Mutating a minibinder against a RES domain-containing protein

The target is a RES domain-containing protein from Cyanophyceae.

Target sequence: MRIWRITATKHIDTVFSGVGGLYASGRWHPQGYKISYTSESLALASLEVFVHSETTDIPLACVSAIIPDRTPILEVTDLPVNWQDVSAYPALQKIGLNWLKAMKYPVLKVPSAIIPVEYNYLINPEHPDLKLQTEQVLTFQFDSRMWKKINL

Starting binder: MTTEEKVFKAAVELLEGMGMEVNEELLLEQVEEVLDEYEENGIPVDNEEAVRQVAFEVHLEASPA

Folding the sequences together gives this model.
């Protein structure tokens, strides 16, 4: 299956390295762990970046890779009612950390907090059984009309 | 403040605004690495817009949630 991540153009070679997880937590990991967040579609990936963006002149790229069809994927179920809220981060980060430390599944399938019927795929870059290879690299730019809502 | 301190503070503000916790030591190392890239390419970081641009670049490596 194809997955997508958006990054600065100059960092394409490390797009799936997960080094950002070392210095910052996310919804599904505490800080101090390598983890790569990817999305099931470019549209979802763009929304995930957009919600935390102002405007930027930094050249961006969207990068795809293929998760092979036989790759073991752990799907998260039984989420707390507040899982979309920041208040749930400790519980969700425990789920992600348990998955990272178990080293059983290279991929964790999680719902998007933005579009809950769609999925983000979390990649353990240190798992020996999955090495993501870049499929496509395309220039990426937010449509300028997306910024009109912020200026209102 | 130094350029490095300005970028670090802006990056912390972005990440904490998302509800993220930061490892300050590792975040500062990443800020230094990105600023070294700008210096090597001769791109100045000498105004508030440029500071925020570098801070966004650092934050982008941690995203999305």
């Amino acid at each position: 299956m194809r997955i997508w991540r958006i990054t600065a153009t100059k960092h394409i070679d490390t797009v799936f390295s997960g080094v950002g997880g070392l210095y910052a937590s996310g919804r599904w990991h505490p800080q101090g762990y390598k983890i790569s967040y990817t999305s099931e579609s470019l549209a979802l990936a763009s929304l995930e970046v957009f919600v935390h963006s102002e405007t930027t002149d930094i050249p961006l790229a969207c990068v795809s890779a293929i998760i092979p069809d036989r790759t073991p994927i752990l799907e998260v179920t039984d989420l707390p009612v507040n899982w979309q809220d920041v208040s749930a981060y400790p519980a969700l980060q425990k789920i992600g950390l348990n998955w990272l430390k178990a080293m059983k599944y290279p991929v964790l399938k999680v719902p998007s907090a933005i579009i809950p019927v769609e999925y983000n795929y979390l990649i353990n870059p240190e798992h020996p059984d999955l090495k993501l290879q870049t499929e496509q690299v395309l220039t990426f730019q937010f449509d300028s009309r997306m910024w009109k809502k912020i200026n209102l | 403040m130094t350029t490095e301190e300005k970028v670090f503070k802006a990056a912390v503000e972005l990440l904490e605004g998302m509800g993220m916790e930061v490892n300050e030591e590792l975040l500062l190392e990443q800020v230094e690495e990105v600023l070294d890239e700008y210096e090597e390419n001769g791109i100045p970081v000498d105004n508030e817009e440029a500071v925020r641009q570098v801070a966004f670049e650092v934050h982008l490596e941690a995203s999305p949630a």

Every structure here is predicted, and every outcome comes from comparing computed interface scores, with nothing measured.

What does R52Y+L60F+E61T do to the starting binder? All three sit in helix 3, where R52 forms a salt bridge with target E54, L60 rests against target T7 and V49, and E61 hydrogen-bonds to target T7 and H11.

Result: The score is about level, so the start remains the incumbent. Binder Y52 hydrogen-bonds to target E54, binder F60 also reaches the target's L60, and binder T61 loses the glutamate's hydrogen bonds. Gains and losses may cancel.

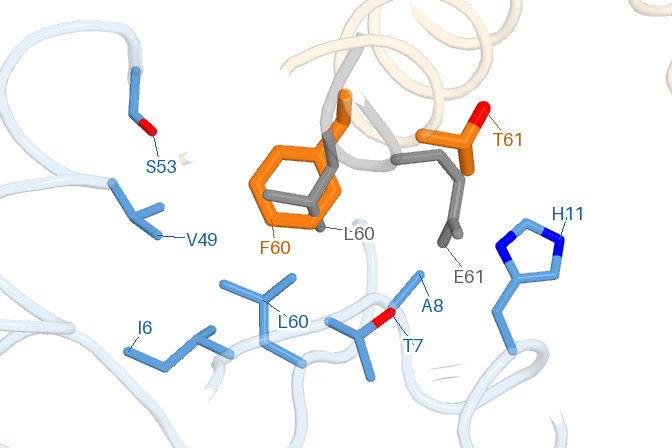
L60F+E61T, with old side chains gray and new ones orange, beside target T7, H11, V49 and L60 in blue. Throughout, dashed lines are the polar contacts of just the one model drawn; the description keeps to bonds found in a majority of the models.

How about M18Y+E37H+A62Y? Binder M18 in helix 1 touches target H52, binder E37 in helix 2 pairs with target K10, and binder A62 in helix 3 meets target Y23.

Result: This candidate is far less likely to bind, by the model. It cannot be placed reliably, so no contacts explain why, though crowding by two tyrosines and a lost charge are plausible causes.

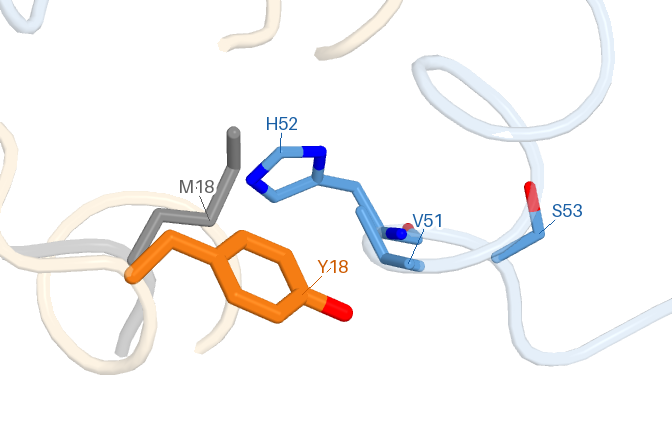
M18Y near target V51, H52 and S53.

What follows from E49M+Q53L+P64D? In binder helix 3, E49 lies near the like-charged target D57 and Q53 touches target I58, while the binder's tail lays P64 against target Y37.

Result: The predicted effect is negative. The charge repulsion goes and binder L53 touches target D57 and I58, but binder D64 brings a charge against target Y37. Losing the rigid proline may outweigh any relief.

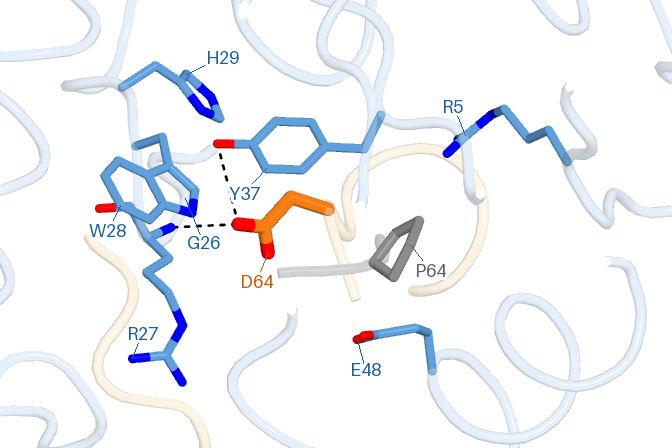
P64D among target R5, H29, Y37 and E48.

And F8H+L27I+F56Y? Binder F8 in helix 1 has no lasting contact, binder L27 in helix 2 leans on target Y23, and binder F56 in helix 3 lies against target S53, T56 and I58.

Result: Superior by the score, this becomes the incumbent. Binder H8 remains unengaged, I27 keeps target Y23, and binder Y56 adds a hydrogen bond to target S53. No single mutation can be credited.

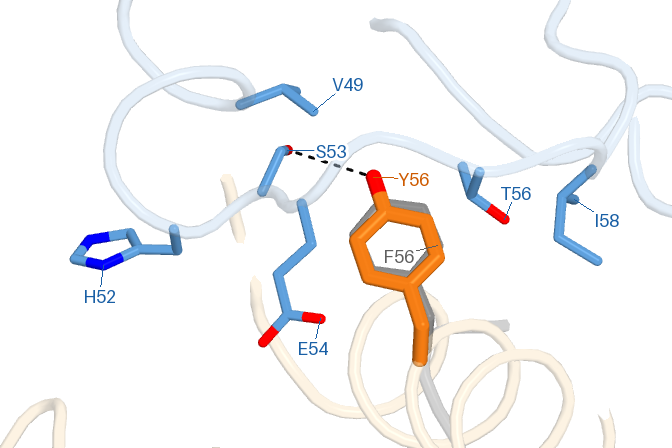
F56Y beside target S53, T56 and I58.

Where does G19P+E37R+E61I lead? Binder loop residue G19 grazes target S25, V86 and Y89, binder E37 pairs with target K10, and binder E61 rests on target H11.

Result: It is predicted to bind much worse. Binder P19 settles against target V86 and Y89, and binder I61 against target H11 and Y23, but binder R37 loses the salt bridge. A positive charge near a lysine is a likely cost.

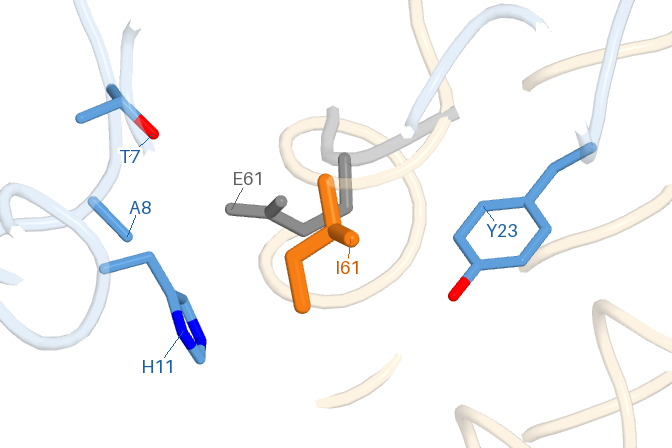
E61I beside target H11 and Y23.

What of M18L+V22F+Q30F? Binder M18 contacts target H52 and Y89, binder loop residue V22 skims target A24, and Q30 in binder helix 2 hydrogen-bonds to target Y23.

Result: The combination is computed to be unfavorable. Binder L18 loses the backbone hydrogen bond to target Y89, while binder F22 and F30 meet target A24 and Y23. These rings may displace neighbors, since binder L15 and M20 lose their packing against target A24 and S25.

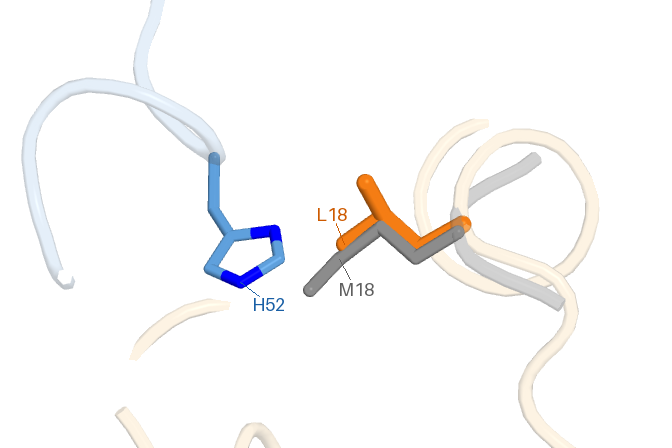
M18L beside target H52.

What happens with E61A alone? In the incumbent, this helix 3 glutamate lies against target H11.

Result: The prediction hardly moves, and the incumbent stays. Alanine only brushes target H11 and G20, suggesting that the glutamate side chain contributes little overall.

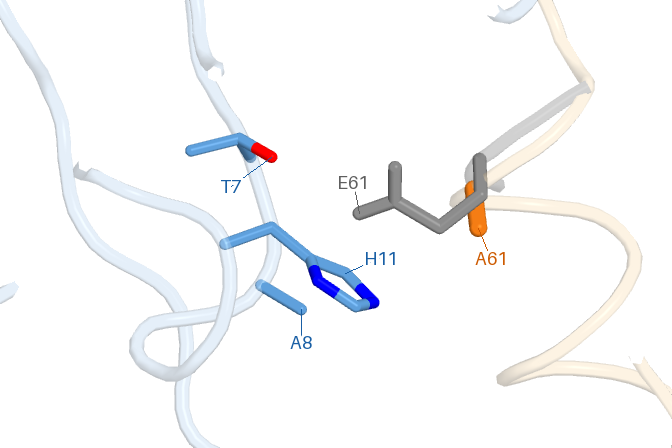
E61A near target T7, A8 and H11.

How does Q30A compare? The binder's glutamine both presses against target Y23 and hydrogen-bonds to it.

Result: The candidate is far more likely to bind, by the model, and becomes the incumbent. Alanine scarcely reaches the tyrosine, yet binder L26 now meets target L22, and binder L60 engages target R5 and T7. A smaller residue probably lets both helices seat better, which can be worth more than a hydrogen bond.

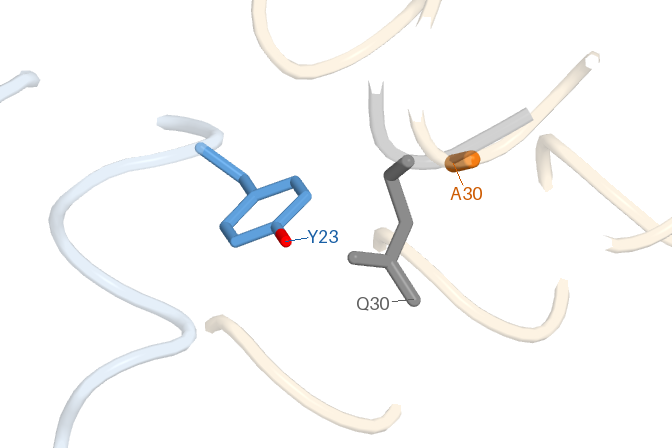
Q30A beside target Y23.

What comes of N23E+R52E+E61D? Binder loop residue N23 bonds backbone to backbone with target Y23, binder R52 currently has no stable partner, and binder E61 hydrogen-bonds to target T7 and H11.

Result: By the score, it is greatly inferior. Binder E23 keeps the backbone bond, E52 finds no partner, and the shorter D61 loses target T7. Since alanine is tolerated at 61, the added negative charge may matter more, but the contacts leave this unsettled.

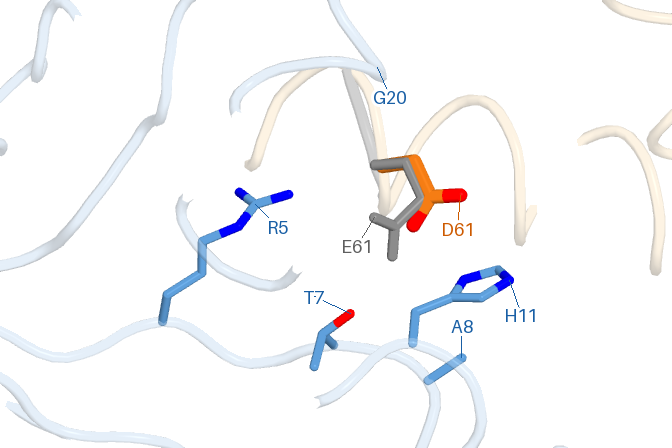
E61D near target R5, T7 and H11.

And E57I by itself? This helix 3 glutamate forms a salt bridge with target K10 and touches target I58.

Result: The predicted effect is strongly negative. Isoleucine retains target I58 but cannot pair with the lysine, and binder L26 and I27 lose their hold on target Y23. Although binder E33 picks up target K10, the bridge from position 57 seems important for positioning the binder.

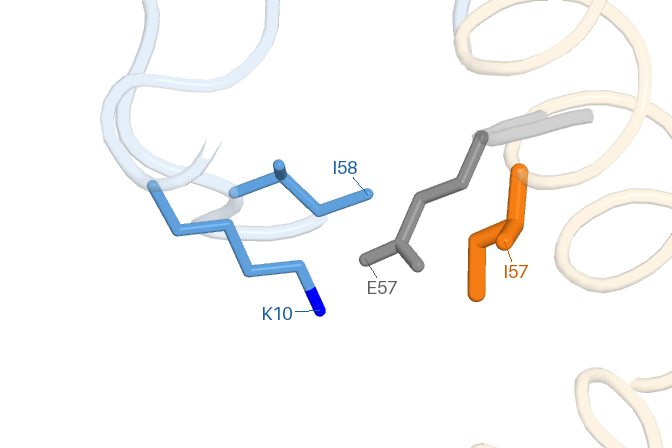
E57I with target K10 and I58.

What might L14K+Y56F+E61G do? Binder L14 in helix 1 has no regular contact, binder Y56 hydrogen-bonds to target S53, and binder E61 bonds to target R5, T7 and H11.

Result: Predicted to bind better, it takes over as incumbent. Binder K14 forms a salt bridge with target E54, binder F56 extends its packing to target V49 and L60, and binder G61 keeps the backbone bond to target R5. The charge pair and broader nonpolar contact may both help, though neither is isolated.

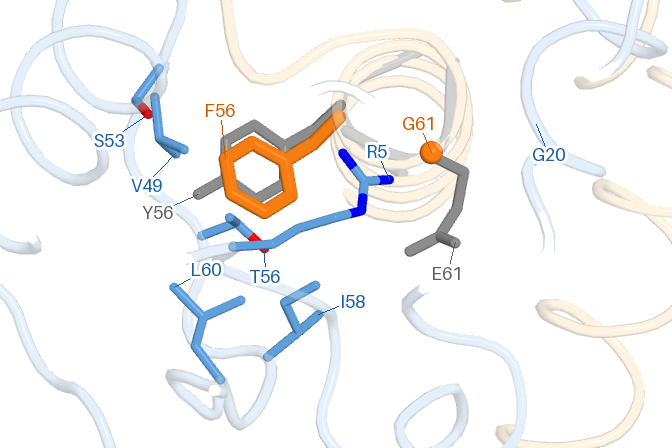
Y56F+E61G among target R5, V49, S53, I58 and L60.

How does M20P fare? This binder loop methionine only grazes target A24 and S25.

Result: The mutation is computed to be unfavorable. Proline grazes the same residues, so contacts offer little explanation. Its ring may constrain the loop, where binder E21 bonds to the backbone of target S25.

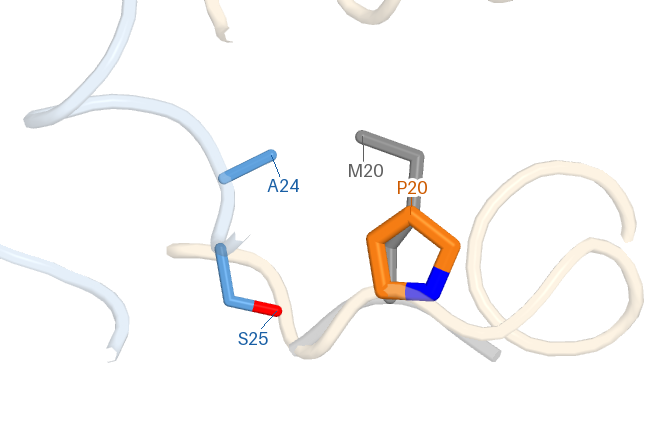
M20P near target A24 and S25.

What about L26H+A30S+F56S? In binder helix 2, L26 covers target L22 and Y23, and A30 skims that tyrosine. Binder F56 nestles among target V49, S53, T56, I58 and L60.

Result: Binding is much less likely, by the model, and the binder shifts position. Its H26 hydrogen-bonds to the backbone of target L22 and its S30 touches target Y23, but its S56 hardly reaches the patch the ring occupied. Vacating that largely nonpolar site is probably the main cost.

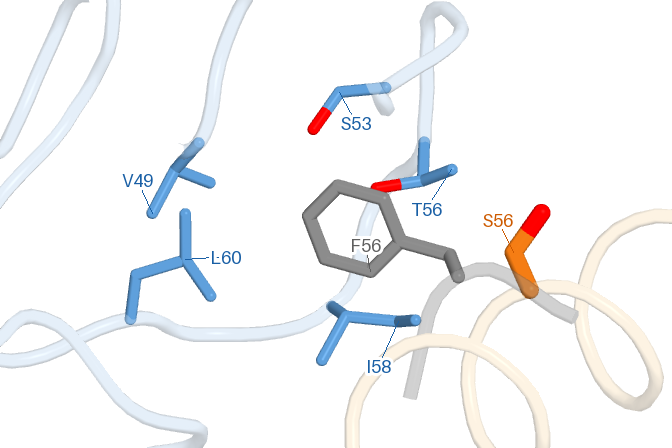
F56S among target V49, S53, T56, I58 and L60.

Where does A30T land? The incumbent's alanine makes only glancing contact with target Y23.

Result: The two score about alike, and alanine stays. Threonine touches the tyrosine just as lightly, so there appears to be room for a modest side chain.

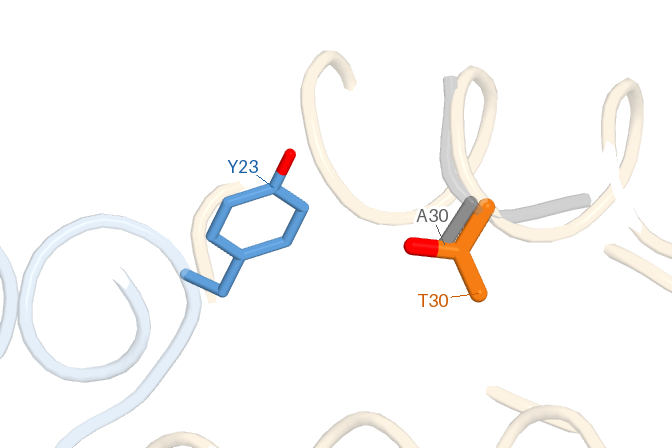
A30T beside target Y23.

What is the effect of E4A+K6Q+H59M? Binder E4 and K6 in helix 1 make no sustained contact, while H59 in binder helix 3 leans on target H52.

Result: The predicted effect is neutral, leaving the incumbent in place. Binder A4 and Q6 stay unengaged, and M59 still meets target H52, suggesting that this contact does not require histidine.

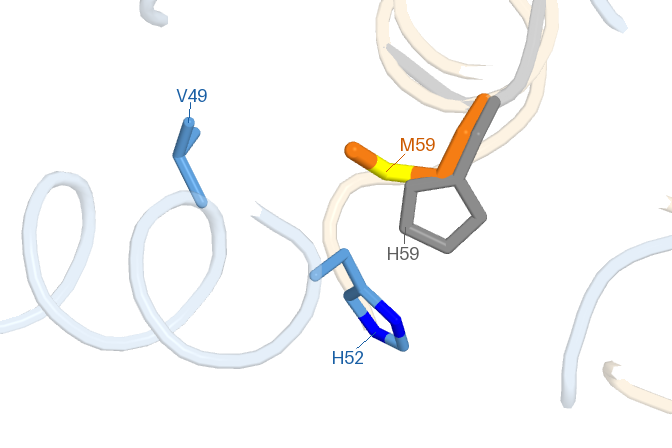
H59M near target V49 and H52.

How does L26W turn out? The binder's leucine sits against target L22 and Y23.

Result: Tryptophan is inferior by the score. It keeps both partners, so the contacts do not show why, though its bulk may fit less comfortably.

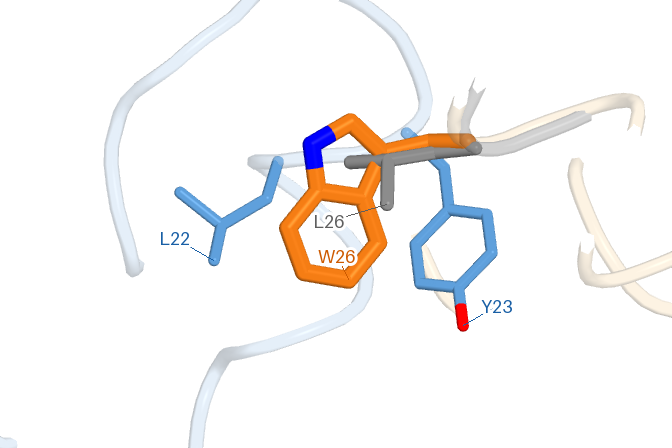
L26W beside target L22 and Y23.

The best design carries F8H+L14K+L27I+Q30A+E61G, with position 56 back at phenylalanine, and is predicted to bind far better than the start.

Final binder: MTTEEKVHKAAVEKLEGMGMEVNEELILEAVEEVLDEYEENGIPVDNEEAVRQVAFEVHLGASPA

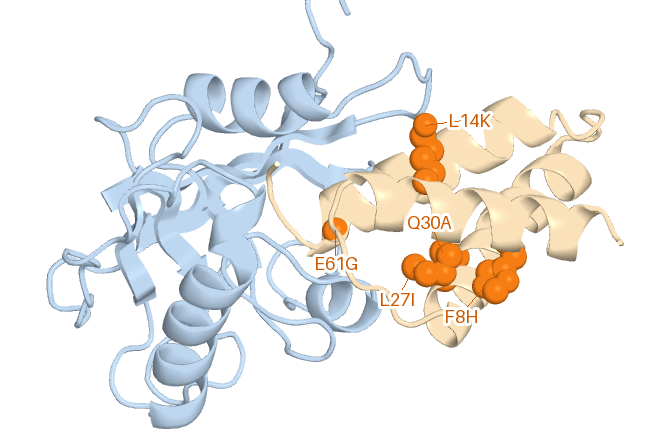
The final complex, with the target pale blue, the binder pale orange and side chains that differ from the start as orange spheres.

So what does this target want? The predictions favor an aromatic ring at binder position 56 against target V49, I58 and L60, and glutamates at binder 57 and probably 37 for target K10. A lysine at binder 14 may help by pairing with target E54. Around target Y23, they favor medium aliphatic side chains at binder 26 and 27, a small residue at 30, and a binder loop whose E21 and N23 bond to the target's backbone. Binder 61 can be as small as glycine, since its backbone suffices to reach target R5.

They disfavor bulk at binder 26 or 30, proline at 20 and loss of the acid at 57. On the less certain evidence of combined mutations, they also argue against serine at binder 56, a positive charge at 37, and replacing the binder's M18 or P64.